User: The target is a copper-binding protein from Nocardia: MTPRRGWGTKRQALTTLAALSALALAACSSGGGDPGAATDRESAITSSPGNSTQIAVSENEFSINIANPPSTAGAYTFVVENSGSVSHDLAIEGPGVESRRTPRIERGESGELAVDLEPGTYTLWCSVGNHRELGMSTEIIVS

The starting design is a 65-residue minibinder: DAAEFRELFRGMSMDEIIDHVEKPVEAYLKARLRGIGSPKRRKRIIQRIQKAIMLFLIDFLDRNA

Folding the sequences together gives this model.
Amino acid sequence: MTPRRGWGTKRQALTTLAALSALALAACSSGGGDPGAATDRESAITSSPGNSTQIAVSENEFSINIANPPSTAGAYTFVVENSGSVSHDLAIEGPGVESRRTPRIERGESGELAVDLEPGTYTLWCSVGNHRELGMSTEIIVS
Amino acid sequence: DAAEFRELFRGMSMDEIIDHVEKPVEAYLKARLRGIGSPKRRKRIIQRIQKAIMLFLIDFLDRNA
């Protein structure tokens, strides 16, 4: 039962293109022009510029996966993707962090949780139903 | 059969189905395993069986949606 016949490609002509010419103000164009001092450049881009390091977390039934968990004190944002079929969340508890958690994250969606971590052991878990007891609990050690 | 089982949950999301099944399954296992082994061992056995049942149900519902 596949009445596909088709003409193929079609995608409708998109909505009208609103070609607003972007006015790019020439931001000061002298980005350090000549690199006079090779050792003297500011660290232009490290993996986490800014005041919060993002940590990717993936959740499914019934595990929490953190490929690069935080290991040092600092400001972090957990970015939690739900790659499973049911809703999950991420809760965290430990030194200086009490009762913090994301909202419920539907399948295929993401949520964020920003925390400041101190040295110590943190427990992370999913608080949905009994998912914690089914395997959604892990620890990270911050030094 | 799969179609009849799926029809029992018609109109329910995956979350709703899992929430609906979770507590009865736990209660059933607690009742069936009462008095077997130590309380700590029973708890672990129940958790493992419940996890397997929930994983099977999720996979079944996903494949037959």

How does it sit?

Expert: Its second and third helices face the target. From helix 2, D15 hydrogen-bonds to target S87, and E22 to target N130. Along helix 3, K51, M54, L55 and I58 cover a patch formed by target E61, F62, V86 and L134, while binder D62 forms a salt bridge with target R107. All structures and binding changes here are computed, not measured in a lab.

User: What happens with D15M and E22L?

Expert: Binder D15 touches target V86 and bonds to S87, while E22 bonds to target N130. The pair is predicted to diminish binding. No reliable pose emerges, possibly because neither hydrophobic side chain can replace those hydrogen bonds.

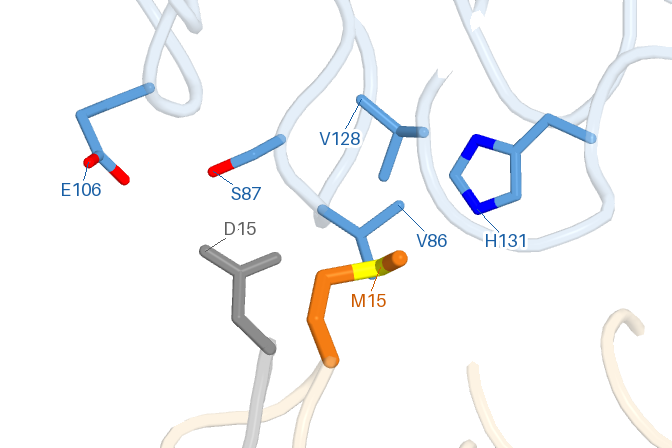
D15M overlaid on the earlier pose, with the old side chain gray, the new one orange, and target residues including V86 and S87 blue. In every panel, a dashed line is a polar contact in that particular model; a bond that most other predictions lack is treated as absent in the text.

User: And D15N with E22R?

Expert: The same bonds to target S87 and N130 are at stake. Predicted binding is about unchanged, so the starting design stays. Binder N15 keeps the S87 bonds, and R22 rests against target G129 and N130. This suggests that position 15 needs hydrogen bonding more than charge.

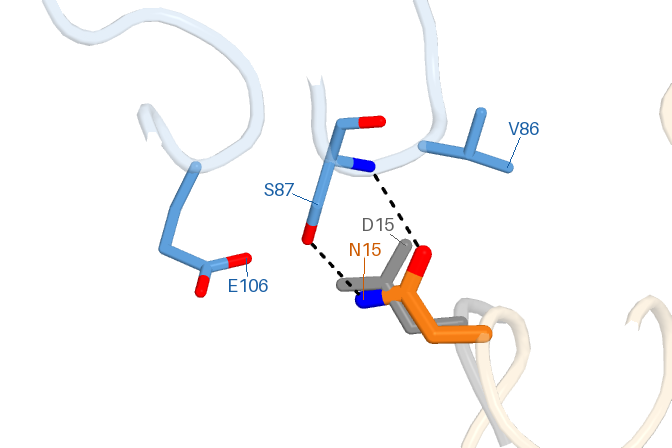
D15N beside target V86, S87 and E106.

User: What about G37K with Q47N?

Expert: Binder G37 lies in a loop without lasting target contact, and Q47, in helix 3, grazes target E133 and L134. This variant is computed to be favorable and becomes the working design. The pose shifts, with binder N47 settling against target E133 and binder K43 forming a salt bridge to it. K37 finds no steady partner. The bridge may explain the gain, but neither swap can be credited alone.

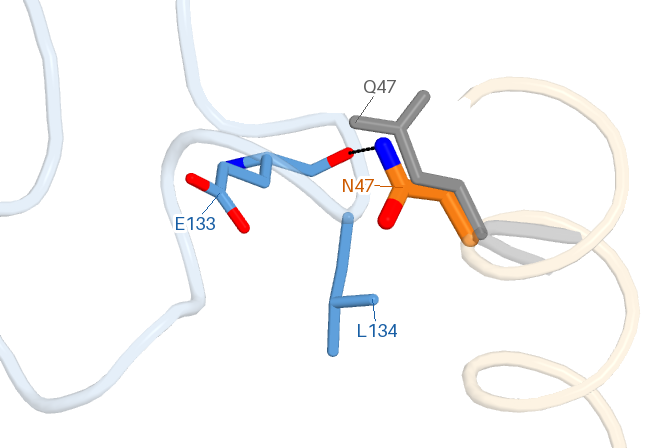
Q47N near target E133 and L134, with the old binder overlaid on the new pose.

User: How does Q50K do?

Expert: Binder Q50, in helix 3, hydrogen-bonds to target N130. The swap is computed to be roughly neutral and is not kept. In a shifted pose, K50 meets target L134 and binder D15 pairs with target R104, perhaps offsetting the lost bond.

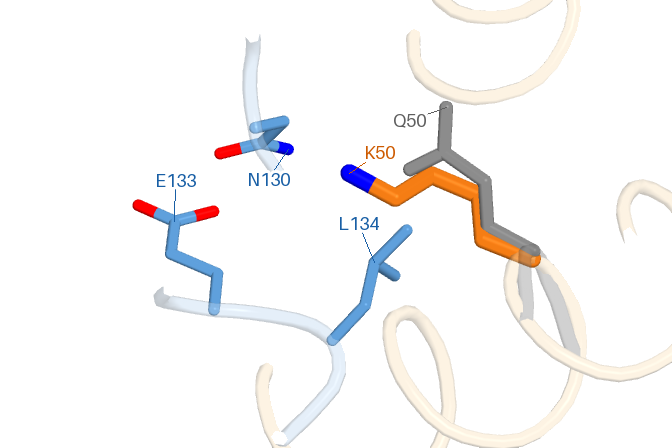
Q50K with target N130, E133 and L134.

User: And I58R?

Expert: Binder I58 nestles against target E61 and V86. Arginine here is predicted to diminish binding sharply. The binder has no dependable placement, probably because a long, charged side chain suits this spot less than a compact hydrophobic one.

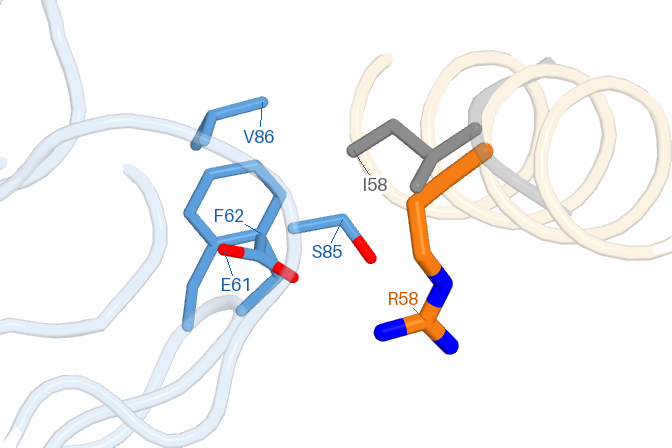
I58R on the earlier pose, near target E61, F62, S85 and V86.

User: What do F9L and E22D do?

Expert: Binder F9, in helix 1, has no stable target contact, while E22 bonds to both the backbone and side chain of target N130. Together the swaps are computed to be unfavorable. The pose moves, L9 stays unengaged, and D22 keeps only the side-chain bond. Shorter reach may matter, though F9L could also disturb the binder's own packing.

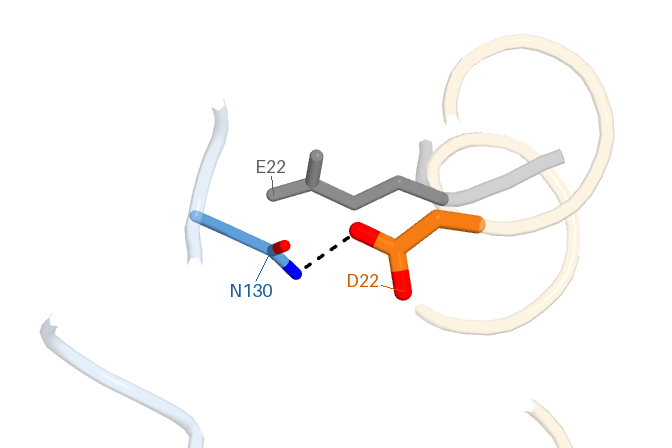
E22D by target N130, with the old binder overlaid on the new pose.

User: How about R42E with N47Q?

Expert: In binder helix 3, R42 has no steady partner and N47 lies against target E133. This variant is predicted to diminish binding. Q47 still reaches E133, but the pose shifts and binder K43 loses its salt bridge. E42 stays off the target, yet might distract the neighboring lysine, so either swap could be responsible.

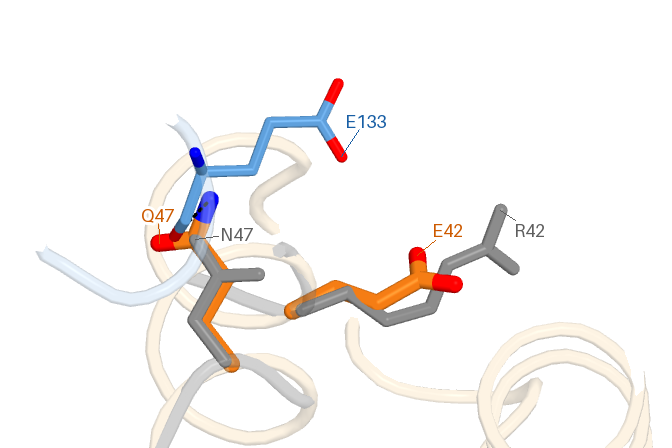
N47Q and R42E with target E133, the old binder overlaid on the new pose.

User: And E22N with D62N?

Expert: Binder E22 bonds to target N130, and D62 to target S85 and R107. Computed binding hardly changes, and the working design stands. N22 lets go of the target, while N62 keeps the S85 hydrogen bond without the salt bridge. As the pose shifts, binder D15 pairs with target R104, which may compensate.

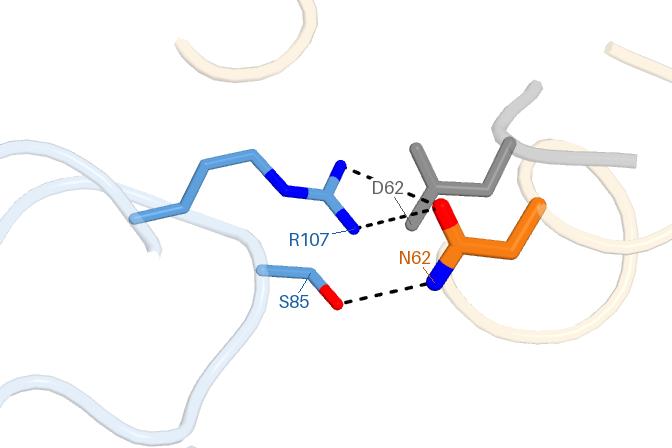
D62N beside target S85 and R107.

User: What does D15W do?

Expert: Binder D15 sits against target V86 and hydrogen-bonds to S87. Tryptophan is computed to be strongly unfavorable. No trustworthy pose results; its bulky ring probably cannot fit or bond as aspartate and asparagine do.

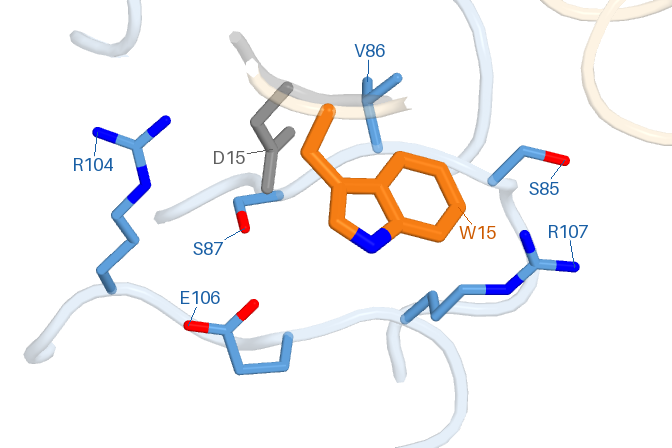
D15W on the earlier pose, near target V86, S87 and R104.

User: What about L55Q with L57F?

Expert: In binder helix 3, L55 covers target E61 and F62, while L57 has no regular contact. The combination is predicted to diminish binding. The binder adopts a different pose, with Q55 disengaged and F57 against target A13, T16, L17 and L20. Removing one hydrophobic contact while offering another may draw it away.

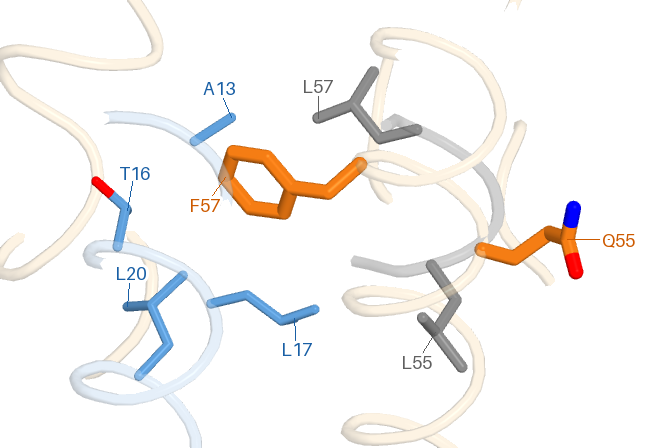
L57F and L55Q with target A13, T16, L17 and L20, the old binder overlaid on the new pose.

User: And D62F?

Expert: Binder D62 links to target S85 and R107. This swap is computed to be unfavorable. The ring only brushes them in a shifted pose, although binder D15 gains the bridge to target R104. Since the asparagine variant keeps the S85 hydrogen bond and holds up, that bond may matter more than the charge.

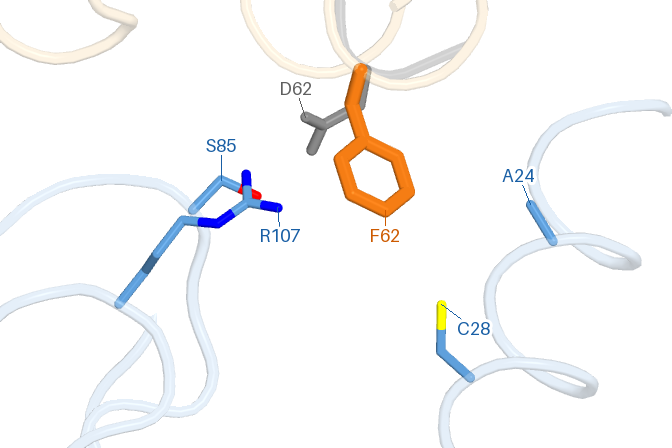
D62F near target S85 and R107, with the old binder overlaid on the new pose.

User: How do E4Q and H20Y fare?

Expert: Binder E4, in helix 1, has no lasting contact, and H20, in helix 2, skims target K10. The pair is predicted to boost binding, and both swaps join the working design. Neither new residue holds onto the target, so the contacts do not explain the gain.

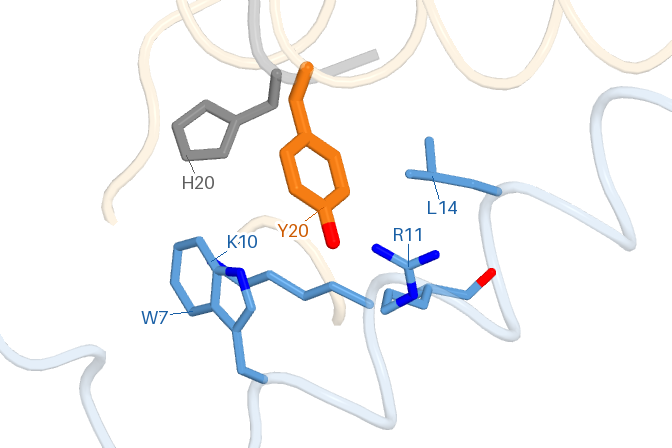
H20Y with target W7, K10, R11 and L14.

User: What about V25F?

Expert: Binder V25, in helix 2, makes no consistent target contact. Phenylalanine is computed to be unfavorable. It makes none either, leaving the cause unclear, though the larger ring might crowd the binder's own fold.

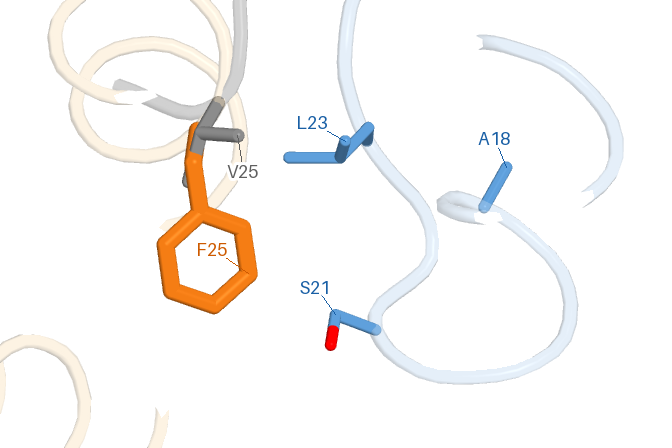
V25F with target A18, S21 and L23.

User: And R48T with K51Y?

Expert: In binder helix 3, R48 has no steady partner, while K51 lies against target F62 and L134. These swaps are predicted to diminish binding greatly. T48 stays unengaged, and Y51 retains F62 but loses L134. That loss is a plausible cause, though the pairing leaves it uncertain.

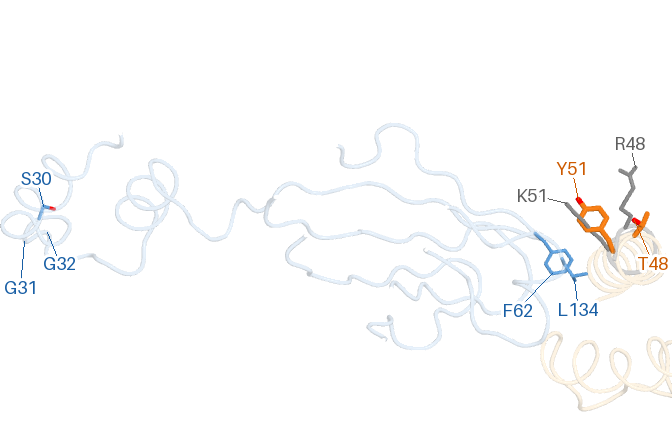
K51Y and R48T with target S30, F62 and L134.

User: What does Y20A do?

Expert: Binder Y20 has no persistent target contact in the working design. Predicted binding stays about level, and tyrosine is retained. Alanine makes no contact either, suggesting that the ring is dispensable at this stage.

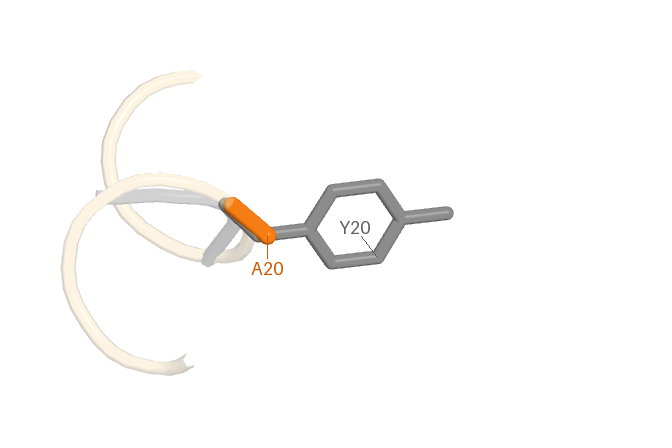
Y20A with the old binder overlaid on the new pose and no target residue near enough to draw.

User: How about P24E?

Expert: Binder P24 sits within helix 2 without a regular target partner. The swap is predicted to boost binding greatly and enters the working design. E24 lies against target R11 and L14, forming a salt bridge with R11. Binder L8 now reaches target T9, and Y28 meets target T15 and A18, although binder D15 loses target V86 and E22 its backbone bond to target N130. Glutamate likely helps by matching the arginine's charge, and removing proline may also make the helix more regular.

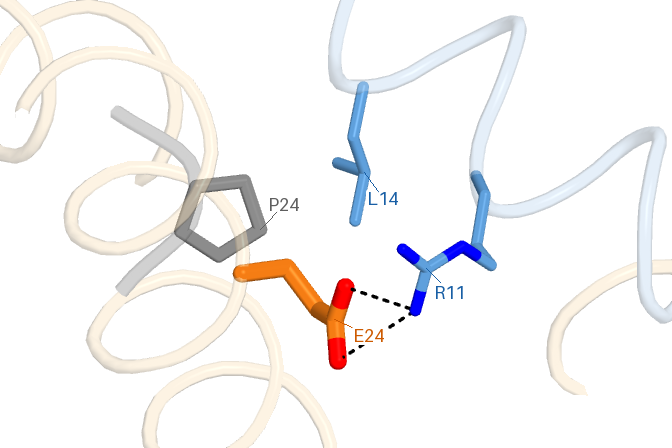
P24E beside target R11 and L14.

User: And K51L?

Expert: Binder K51 touches target F62 and L134 and hydrogen-bonds to the L134 backbone. Leucine is computed to be highly unfavorable. It keeps only F62, the pose shifts, and other contacts go, including the bridge from binder D15 to target R104. Tyrosine also loses L134, so lysine's reach and terminal amine both appear useful.

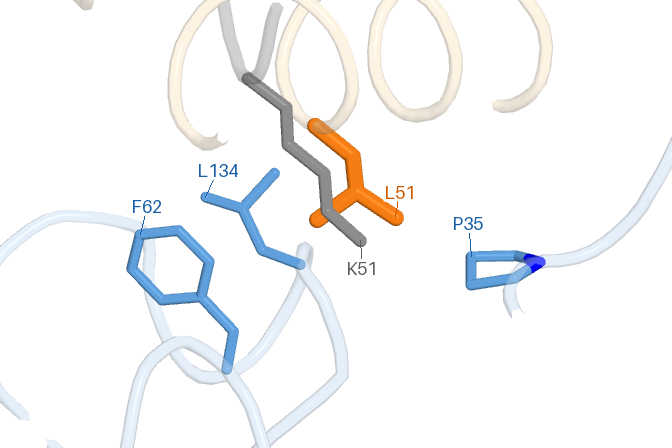
K51L with target P35, F62 and L134.

User: What happens with E22Y and I49Y?

Expert: Binder E22 now rests on target N130, while I49, in helix 3, fits against target A18, S21, A22 and L25. The variant is predicted to diminish binding. Y22 adds contact with target L134 and a hydrogen bond to E133, but Y49 retains only target L25. Its ring may be too large for that helical surface, though neither swap is isolated.

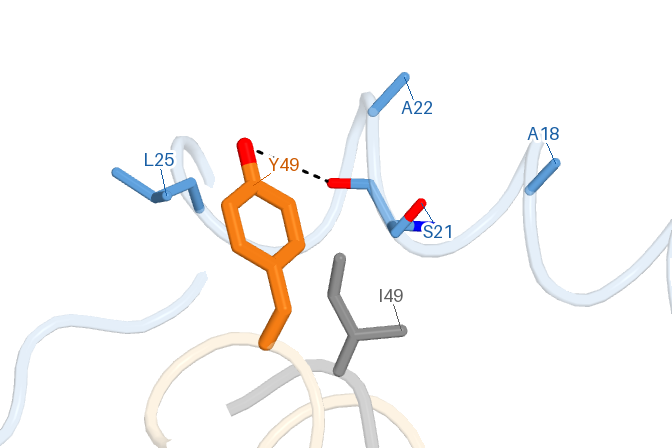
I49Y with target A18, S21, A22 and L25.

User: What about I45G with I58T?

Expert: In binder helix 3, I45 has no stable target contact, and I58 meets target E61 and V86. This pair is computed to be very unfavorable. No convincing pose appears. Threonine may weaken the hydrophobic contact, glycine may loosen the helix, or both.

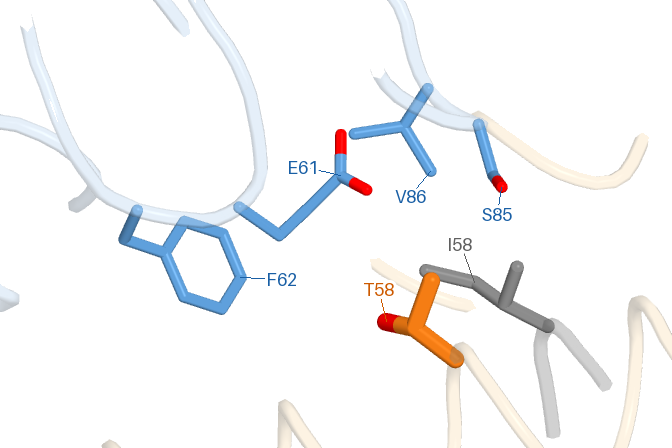
I58T on the earlier pose, near target E61, F62, S85 and V86.

User: Which design comes out best overall?

Expert: The working design carrying E4Q, H20Y, P24E, G37K and Q47N. Together these swaps are predicted to boost binding greatly over the start, with a confidently modelled interface.

Its sequence is: DAAQFRELFRGMSMDEIIDYVEKEVEAYLKARLRGIKSPKRRKRIINRIQKAIMLFLIDFLDRNA

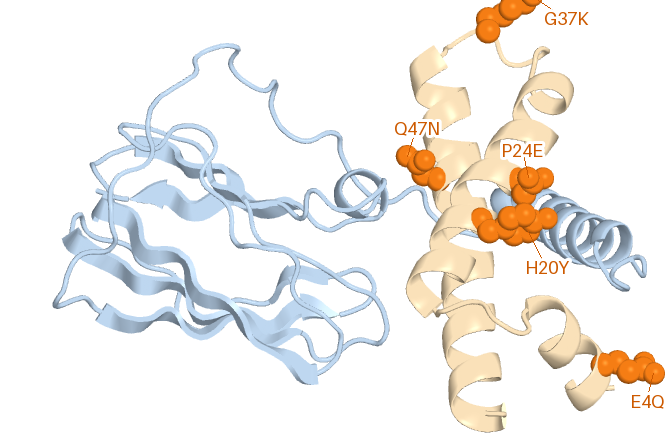
The whole final complex, with the target pale blue, the binder pale orange and the changed side chains as orange spheres.

User: What does this target want from a binder?

Expert: The predictions favor hydrophobic side chains at binder positions 54, 55 and 58, against the patch around target F62 and V86, with lysine at 51 reaching the backbone of target L134. Around that center, they favor small hydrogen-bonding residues at 15 and 62, facing target S87 and S85. Binder N47 accompanies an apparently useful salt bridge from binder K43 to target E133, while positions 22 and 50 tolerate some polar alternatives.

The target helix running through R11 to L25 offers another surface. There the predictions favor glutamate at binder position 24, opposite target R11, with binder Y28, I49 and I53 lying along the helix.

They argue against proline at 24, bulky hydrophobic residues at 15 or 62, arginine at 58, phenylalanine at 25 and replacing lysine at 51. Polar residues at 55 or 58 and a large ring at 49 also look risky, though that evidence comes from paired swaps.